The site on the crossover junction endodeoxyribonuclease RusA poses a mixed chemical problem. An exposed strand edge offers backbone hydrogen bonds, while the neighboring helix and loop present hydrophobic side chains among lysines and a glutamate. A binder has to cover the nonpolar surface without leaving those polar groups unsatisfied.

Target sequence: MQQFSITIPSKLVISSNRQAHVWLRKKLKDHCAEIIPKLAKTIEPVGKATIHVGVTKRTNNRYDPVNLTDTAKPIVDQLVKAGVLDEDDHRHVFGPWLYHKGIDRQLVDAMRFTVVLTDYTPDTPF

Starting minibinder, 65 residues: SDEEWKEEIAEQAEAARKTVIKIARSGKEKRVRVGLAAGDESMQYEASPEEMAKQLARIIKRLRQ

Here is the predicted structure of the unmutated complex.
Amino acid sequence: MQQFSITIPSKLVISSNRQAHVWLRKKLKDHCAEIIPKLAKTIEPVGKATIHVGVTKRTNNRYDPVNLTDTAKPIVDQLVKAGVLDEDDHRHVFGPWLYHKGIDRQLVDAMRFTVVLTDYTPDTPF
Amino acid sequence: SDEEWKEEIAEQAEAARKTVIKIARSGKEKRVRVGLAAGDESMQYEASPEEMAKQLARIIKRLRQ
Repeated sequence: MQQFSITIPSKLVISSNRQAHVWLRKKLKDHCAEIIPKLAKTIEPVGKATIHVGVTKRTNNRYDPVNLTDTAKPIVDQLVKAGVLDEDDHRHVFGPWLYHKGIDRQLVDAMRFTVVLTDYTPDTPF
Repeated sequence: SDEEWKEEIAEQAEAARKTVIKIARSGKEKRVRVGLAAGDESMQYEASPEEMAKQLARIIKRLRQ
């Protein structure tokens, strides 16, 4: 099991319950491209994986973690570009699965995304 | 800076690797968890002590290239 965390400014977080302009998607992509390549040097290349993405917020306001899937996608794309994953299709990625991880009162206008890489096992018991 | 970040992580990884090697030689633990953190970034790993020692050595090498 390997995991890493990335902090994304709240203004760059894309949610499916809001309209996201092309320039916002580009800014989020650029933010991930600045950070993920150095983090990837600390991640063993796996080729394929099960991916969970834990969301940490400052406040306990209600939200639906699955609505943040479009924020997680550029992170996974950068893992492919960095060589951690061979591809980001269904044969290489099971997920990303968004979940509420917790609260961190030290966050300032930002959310933390904890990316958990485990063995590629695309079989669910349900 | 990226160079400061890399060296801070590499130093933590070296210290952790020394501890993990001792755990591996003891044979008392099946799994170890290692955390590395610098700036706003953090990483965590869980593996057998032998696998963890090898992984930490590769991380140090990649960061110092």

Every structure and outcome here is a computational prediction, not a laboratory measurement.

In the starting model, the binder's second strand pairs with target M1, Q3 and S5. Its first helix lies against the target helix around K38, and its second reaches target T42 and E44. Each mutant is made from and compared with the reference, the best design so far, beginning with this one.

## Mutant 1: K6F/I60L

Binder K6, in the first helix, rests against target K41, placing like charges close together. Binder I60, in the second helix, has no consistent target contact. With both replaced, predicted affinity increases greatly.

F6 lies against target K38 and K41, while L60 stays off the interface. The ring probably relieves repulsion and covers the hydrocarbon portions of the lysines, although its effect cannot be separated from that of I60L. Both replacements carry forward.

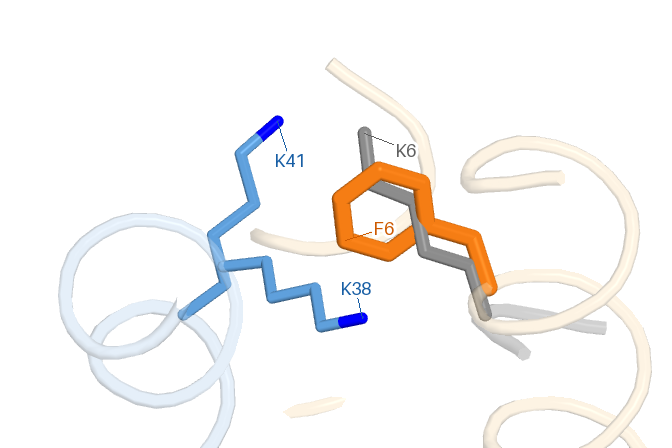
K6F beside target K38 and K41, with the old side chain gray, the new one orange and target residues blue. In every panel, a dashed line is a polar contact in that particular model; the discussion ignores those that don't recur across predictions.

## Mutant 2: A13I/A38L/Q55M

Neither binder A13, in the first helix, nor A38, in the first strand, steadily touches the target. Q55, in the second helix, leans on target E44. The mutant is superior by the score.

L38 now reaches target L39, M55 keeps the contact with target E44, and I13 makes none. Binder L36 also settles onto target T42, while W5 leaves target L39 and T42. The larger hydrophobic groups may improve packing collectively. This becomes the reference.

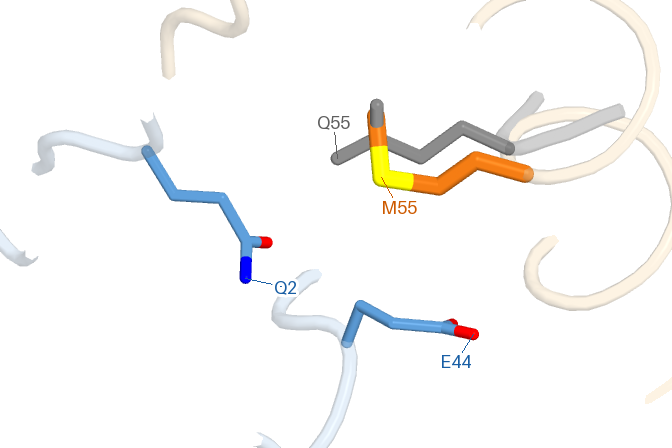
Q55M with target Q2 and E44.

## Mutant 3: L38D/E41V/M55R

Binder L38 touches target L39, and M55 touches target E44. Binder E41, on the second strand, spans target S5, I6, I35 and L39. These replacements are expected to hurt badly, so the reference stays.

D38 loses contact, V41 retains only target L39, and R55 meets target E44 without forming a salt bridge. A carboxylate beside a nonpolar patch is one plausible cost.

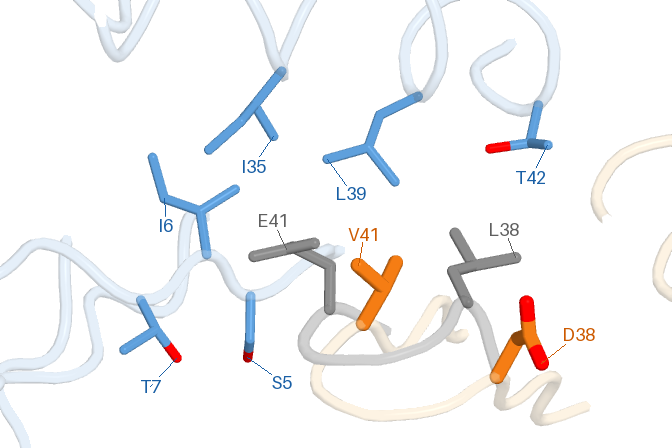
E41V and L38D near target S5, I6, I35 and L39.

## Mutant 4: I59V/R62I

In the binder's second helix, I59 sits against target T42, while R62 forms a salt bridge with target E44 and a hydrogen bond to the backbone of target I43. Predicted affinity decreases sharply, and the pair is dropped.

The mutant cannot be placed reliably on the target. Isoleucine cannot make arginine's polar bonds, and valine has less reach than isoleucine, so either loss could matter.

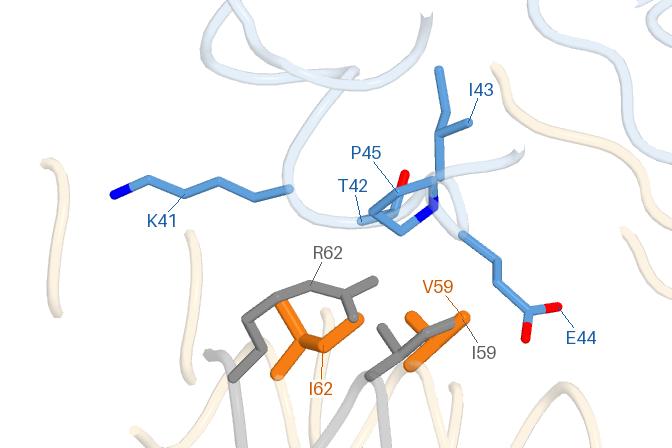
R62I and I59V with target T42, I43 and E44.

## Mutant 5: G39D/E41Q

Binder G39 is a loop residue with no regular partner, and E41 lies across target S5, I6, I35 and L39. Predicted affinity is essentially unchanged, and the reference is kept.

D39 stays clear of the target, and Q41 only grazes target S5, I35 and L39. The charge at binder position 41 appears dispensable. Binder L38 also slips off target L39 with no evident net penalty.

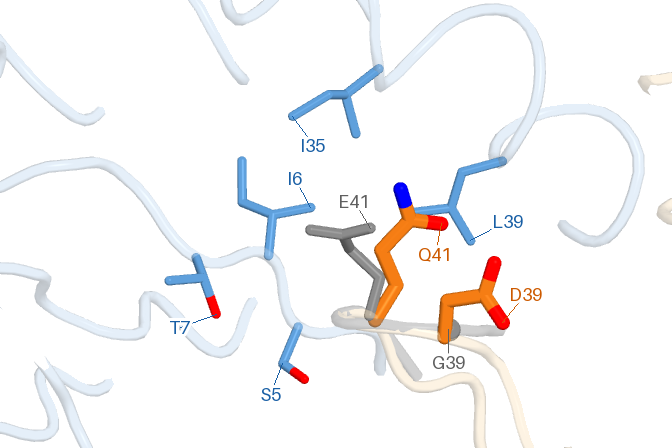
E41Q and G39D near target S5, I6, I35 and L39.

## Mutant 6: D40H/M43N

Binder loop residue D40 brushes target T7. M43, on the pairing strand, nestles among target Q2, Q3, F4 and I43. By the score this mutant is far inferior, and it is set aside.

H40 has no stable contact. N43 keeps target F4 and hydrogen bonds to target T42, but gives up methionine's other partners. A short amide probably fills this largely nonpolar space poorly, though D40H may contribute.

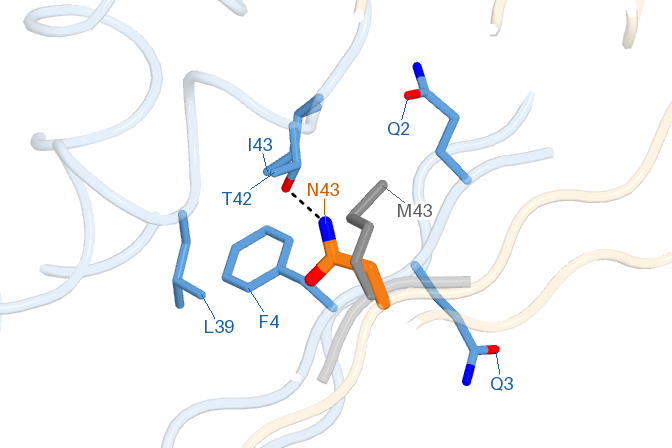
M43N among target Q2, Q3, F4, T42 and I43.

## Mutant 7: L38Y/I59S

Binder L38 and I59 rest on the target helix, at L39 and T42 respectively. A large decrease in predicted affinity follows, leaving the reference in place.

Y38 finds no steady partner, and S59 only skims target K41 and T42. Serine is probably too small and polar to stand in for isoleucine, and tyrosine may not fit where leucine does.

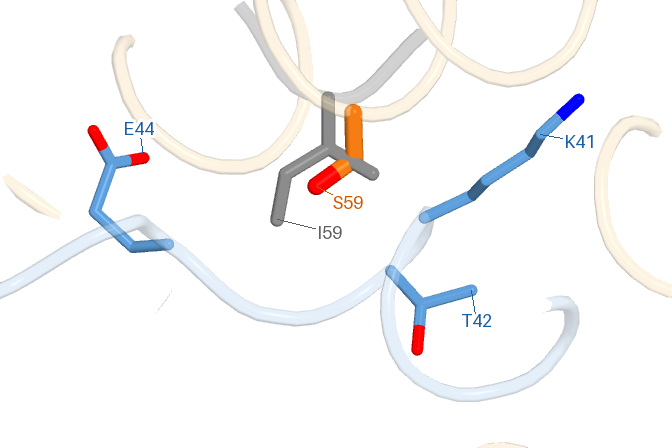
I59S with target K41, T42 and E44.

## Mutant 8: M43L/R58K

Binder M43 contacts target Q2, Q3, F4 and I43, and R58, in the second helix, makes a salt bridge with target E44. The pair is expected to hurt substantially and is not kept.

L43 touches only target T42, and K58 lies against target E44 without the salt bridge. Both replacements look conservative, but branched leucine lacks methionine's reach and lysine lacks arginine's broad hydrogen-bonding head. Geometry seems to matter as well as chemical class.

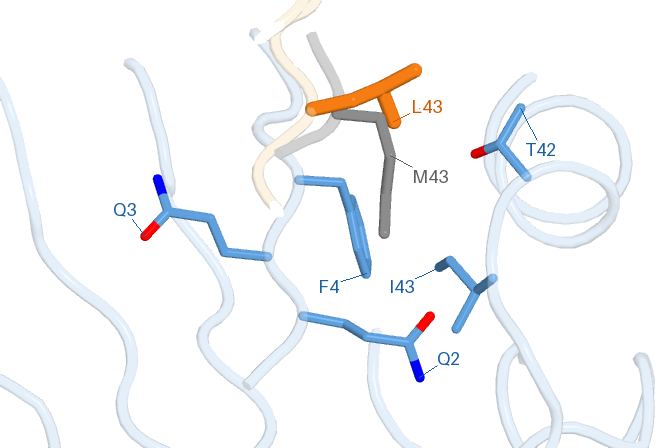
M43L among target Q2, Q3, F4, T42 and I43.

## Mutant 9: Q44L/Y45S

On the binder's pairing strand, Q44 bonds to target Q3 through both backbone and side chain. Y45 lies against target Q2 and T42 and hydrogen bonds to the latter's backbone. Predicted affinity decreases steeply, so neither replacement stays.

L44 preserves the backbone pairing but loses the side-chain bond, and S45 hardly reaches target M1 and Q2. Binder M43 also loses much of its packing, suggesting that the tyrosine may support its neighbor.

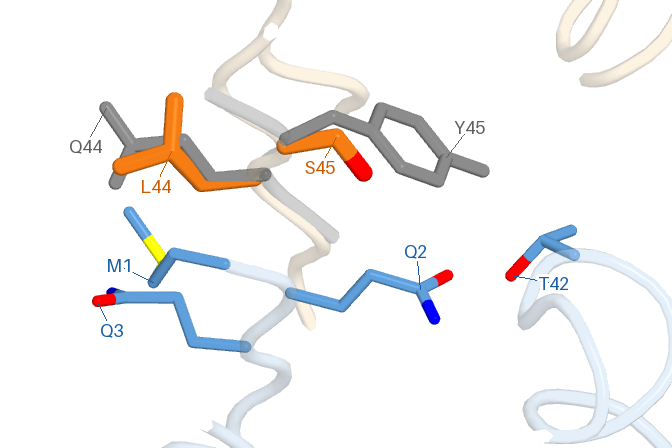
Q44L and Y45S with target M1, Q2, Q3 and T42.

## Mutant 10: E41G/S42T

Binder E41 covers target S5, I6, I35 and L39, and S42 hydrogen bonds to target S5. The mutant is about level by the score and does not displace the reference.

G41 makes only glancing contact with target S5, while the new threonine keeps the backbone bonds to it. Strand pairing seems to matter more here than the side chains. Binder L36 and L38 lose their target contacts too, so those contacts alone appear not to be decisive.

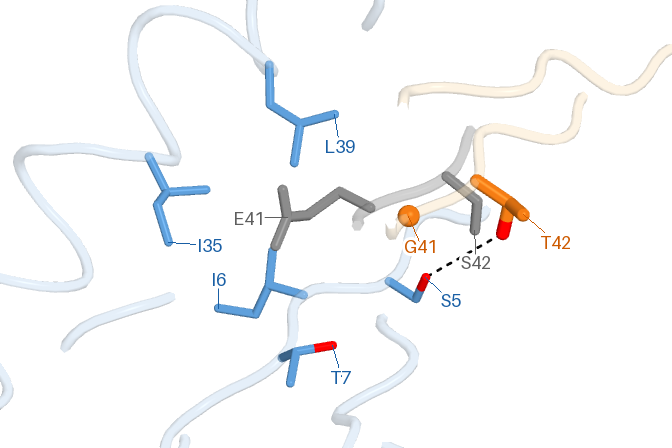
S42T and E41G near target S5, I6, I35 and L39.

## Mutant 11: S42L/Y45A

Binder S42 pairs with target S5, and Y45 bridges target Q2 and T42. This combination is much inferior by the score and is discarded.

L42 retains the backbone bonds, though not serine's side-chain bond. A45 scarcely meets target M1 and Q2, and binder M43 again leaves target Q2 and Q3. The resemblance to mutant 9 points toward the missing tyrosine without isolating it.

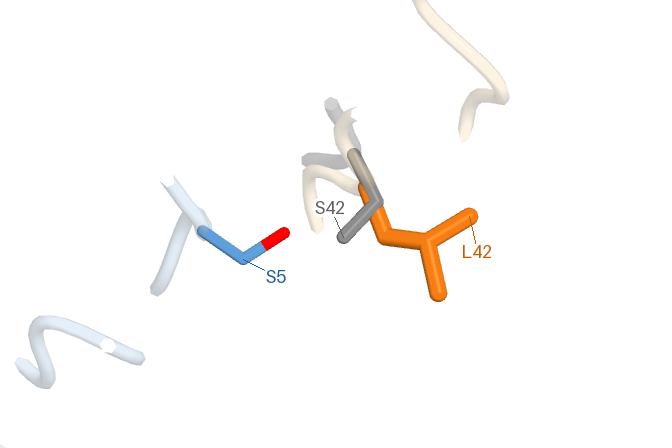
S42L opposite target S5.

## Mutant 12: L36A/Q44F/R62L

Binder L36, on the first strand, touches target T42. Q44 pairs with target Q3, and R62 bonds to target I43 and E44. Together the replacements are expected to hurt severely, and none is retained.

No dependable bound arrangement emerges. Possible causes include the loss of polar side-chain bonds and a cavity left by alanine.

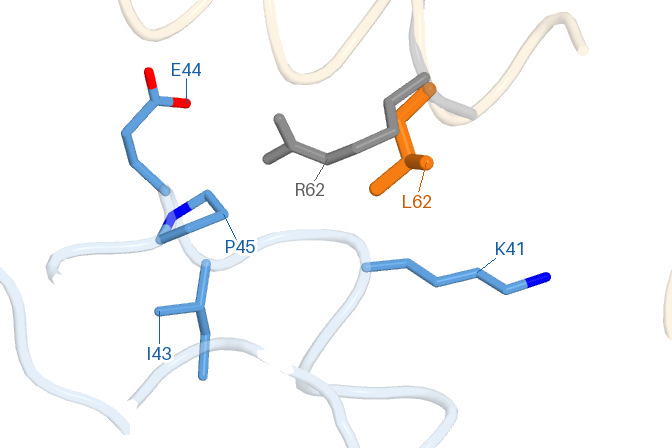
R62L laid onto the reference pose, near target K41, I43, E44 and P45.

## Mutant 13: L38I/M55Y

Binder L38 meets target L39, and M55 meets target E44. Predicted affinity decreases by a wide margin, and the reference holds.

Y55 still touches target E44, but I38 has no lasting contact, and binder L36 and E41 lose packing. Similar losses are tolerated in mutant 10, so the contacts do not explain a drop this large.

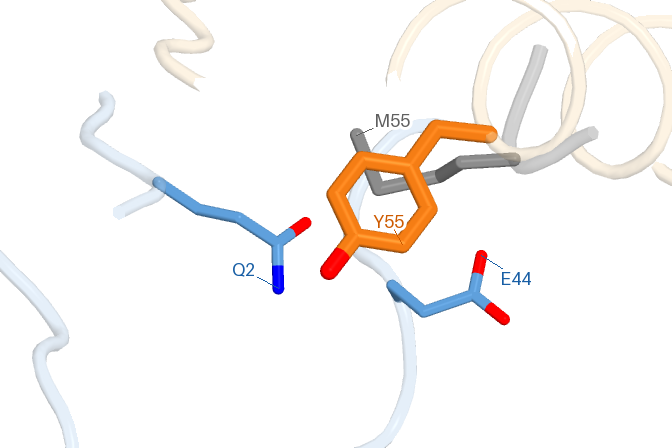
M55Y with target Q2 and E44.

## Mutant 14: M43N/Y45T

Binder M43 and Y45 project from the same face of the pairing strand, together covering target Q2, Q3, F4, T42 and I43. The mutant is far inferior by the score and goes no further.

Its position on the target is too uncertain to assign contacts. Short polar residues probably remove much of the central packing, consistent with earlier replacements at both positions.

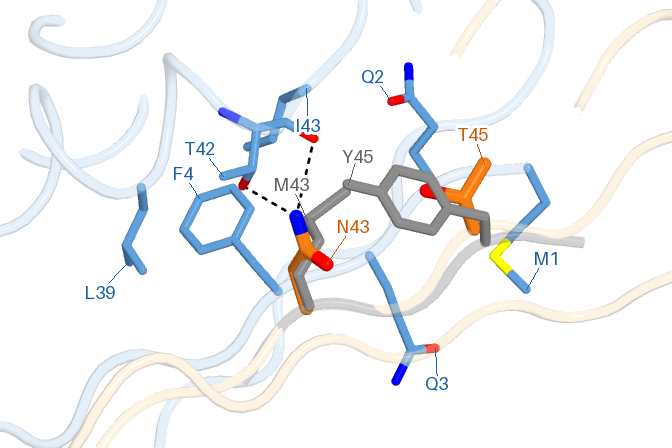
M43N and Y45T with target Q2, Q3, F4, T42 and I43.

## Mutant 15: D2E/I9Q/Q44H

In the binder's first helix, D2 forms a salt bridge with target K38 and I9 touches target T42. Binder Q44 bonds to and lies along target Q3. Predicted affinity decreases, though not drastically, and the set is dropped.

E2 loses the salt bridge despite keeping the charge, Q9 still touches target T42, and H44 retains only the backbone pairing. The missing side-chain bonds could account for the decline, as could the added polarity at binder position 9.

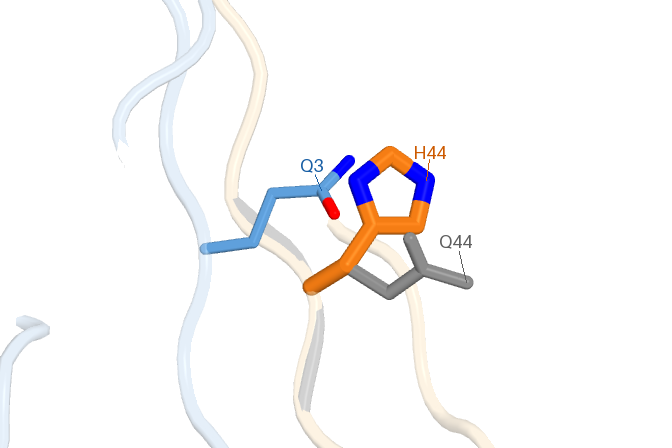
Q44H opposite target Q3.

## Mutant 16: E41Y/M43F/M55A

Binder E41 spans target S5, I6, I35 and L39. M43 contacts target Q2, Q3, F4 and I43, and M55 touches target E44. These replacements are expected to hurt a great deal and are not adopted.

Y41 touches target L39 and hydrogen bonds to target T42. F43 keeps target F4 and I43 but trades Q2 and Q3 for T42, while A55 remains against target E44. Rigid rings may fit less well than flexible chains, but the contacts single out no cause.

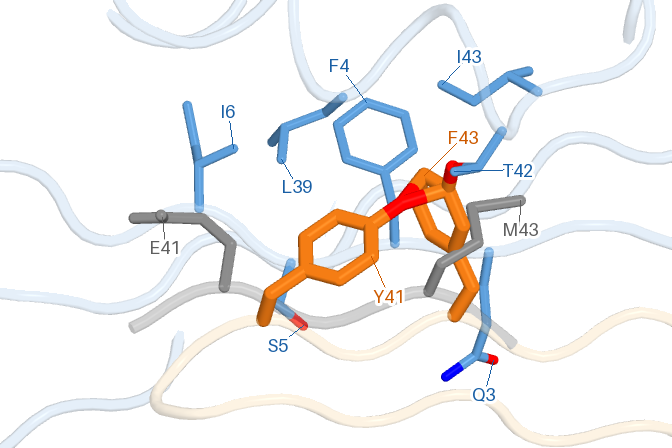
M43F and E41Y among target F4, S5, L39, T42 and I43.

## Mutant 17: F6R/L36E

Binder F6 lies on target K38 and K41, and L36 on target T42. There is a large decrease in predicted affinity, so the reference stands.

The complex has no trustworthy modelled geometry. Arginine would restore positive charge beside the target lysines, and glutamate would put a charge where leucine packs. Either could be disruptive.

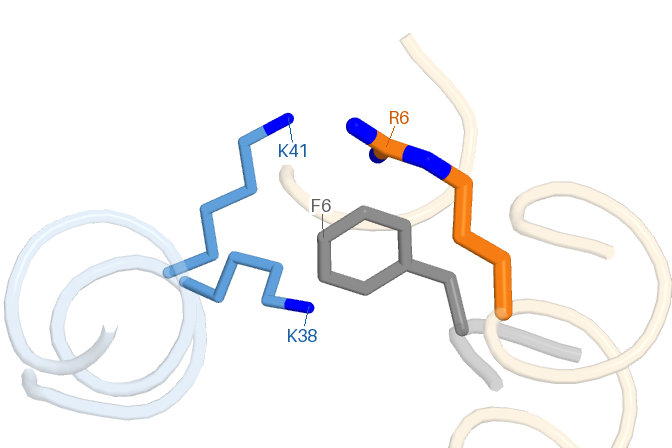
F6R laid onto the reference pose, beside target K38 and K41.

## Mutant 18: L36I/Y45L

Binder L36 and Y45 both touch target T42, and Y45 also bonds to its backbone and contacts target Q2. By the score the mutant is greatly inferior, and it is left behind.

I36 loses contact, and L45 keeps only target Q2. Hydrophobicity alone seems insufficient, since leucine has no hydroxyl to offer the target backbone and isoleucine branches differently from leucine.

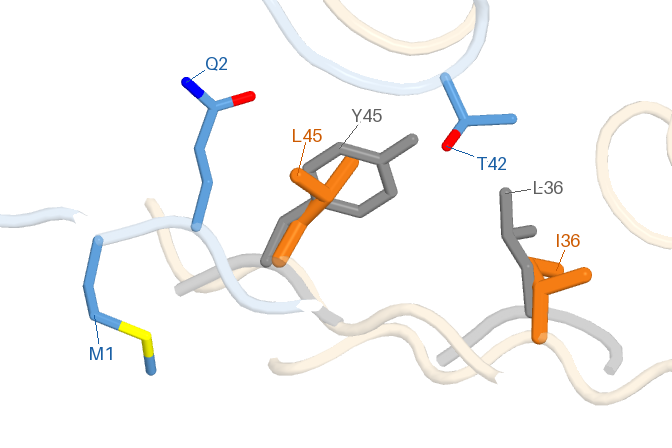
Y45L and L36I with target M1, Q2 and T42.

## Mutant 19: Y45L/E46Y/I59Q

Binder Y45 bridges target Q2 and T42, E46 pairs with the backbone of target M1, and I59 rests on target T42. Predicted affinity decreases strongly, and nothing carries forward.

The prediction settles on no reliable binding mode. Disturbed packing around target T42 is a reasonable explanation, while the role of E46Y remains unknown.

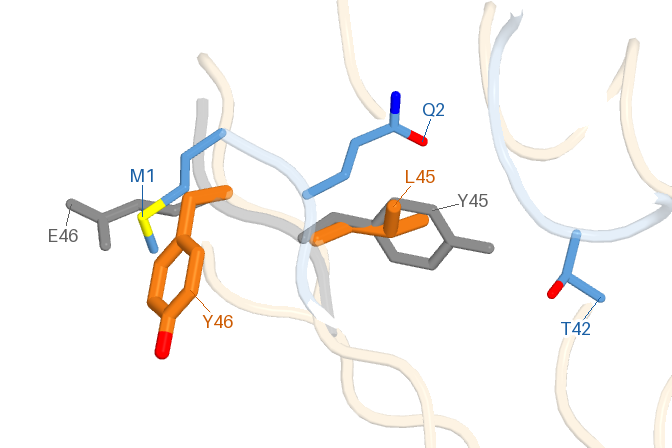
Y45L and E46Y with target M1, Q2 and T42.

## What the predictions favor

The best design overall is mutant 2, carrying K6F/A13I/A38L/Q55M/I60L. Its predicted affinity is far above that of the start, and its interface is modelled with confidence.

Final sequence: SDEEWFEEIAEQIEAARKTVIKIARSGKEKRVRVGLALGDESMQYEASPEEMAKMLARILKRLRQ

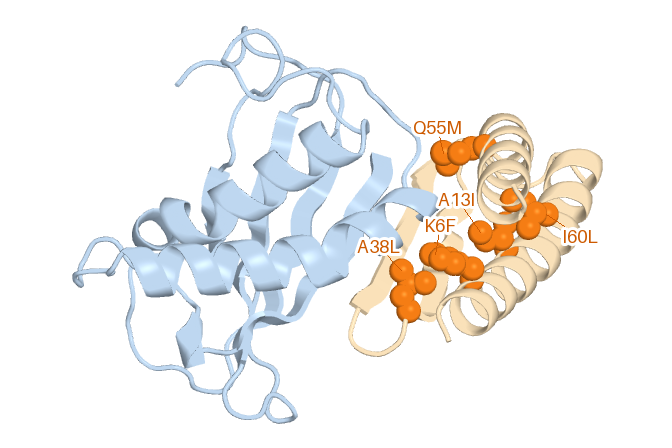
The final complex, with the target pale blue, the binder pale orange and side chains that differ from the start as orange spheres.

The predictions favor a binder strand whose backbone at positions 42, 44 and 46 pairs with target S5, Q3 and M1. Along it, they prefer a flexible methionine at 43 reaching target F4 and I43, a glutamine at 44 bonding to target Q3, and a tyrosine at 45 bonding to the backbone of target T42. Binder position 41 tolerates glutamine or glycine, and 42 tolerates threonine.

Around that strand, the favored binder covers target L39 and T42 with aliphatic I9, L36, L38 and I59. It meets target K38 and K41 with F6, adds a salt bridge from D2 to target K38, and surrounds target E44 with M55, R58 and R62.

Because every mutant combines replacements, these individual preferences are inferences. The patterns to avoid are positive charge facing the target lysines, small or polar residues at the binder's packing positions, and loss of the arginines beside target E44. Even conservative replacements at binder positions 36, 38, 43 and 59 appear in mutants with much lower predicted affinity, so side-chain shape deserves as much attention as hydrophobicity.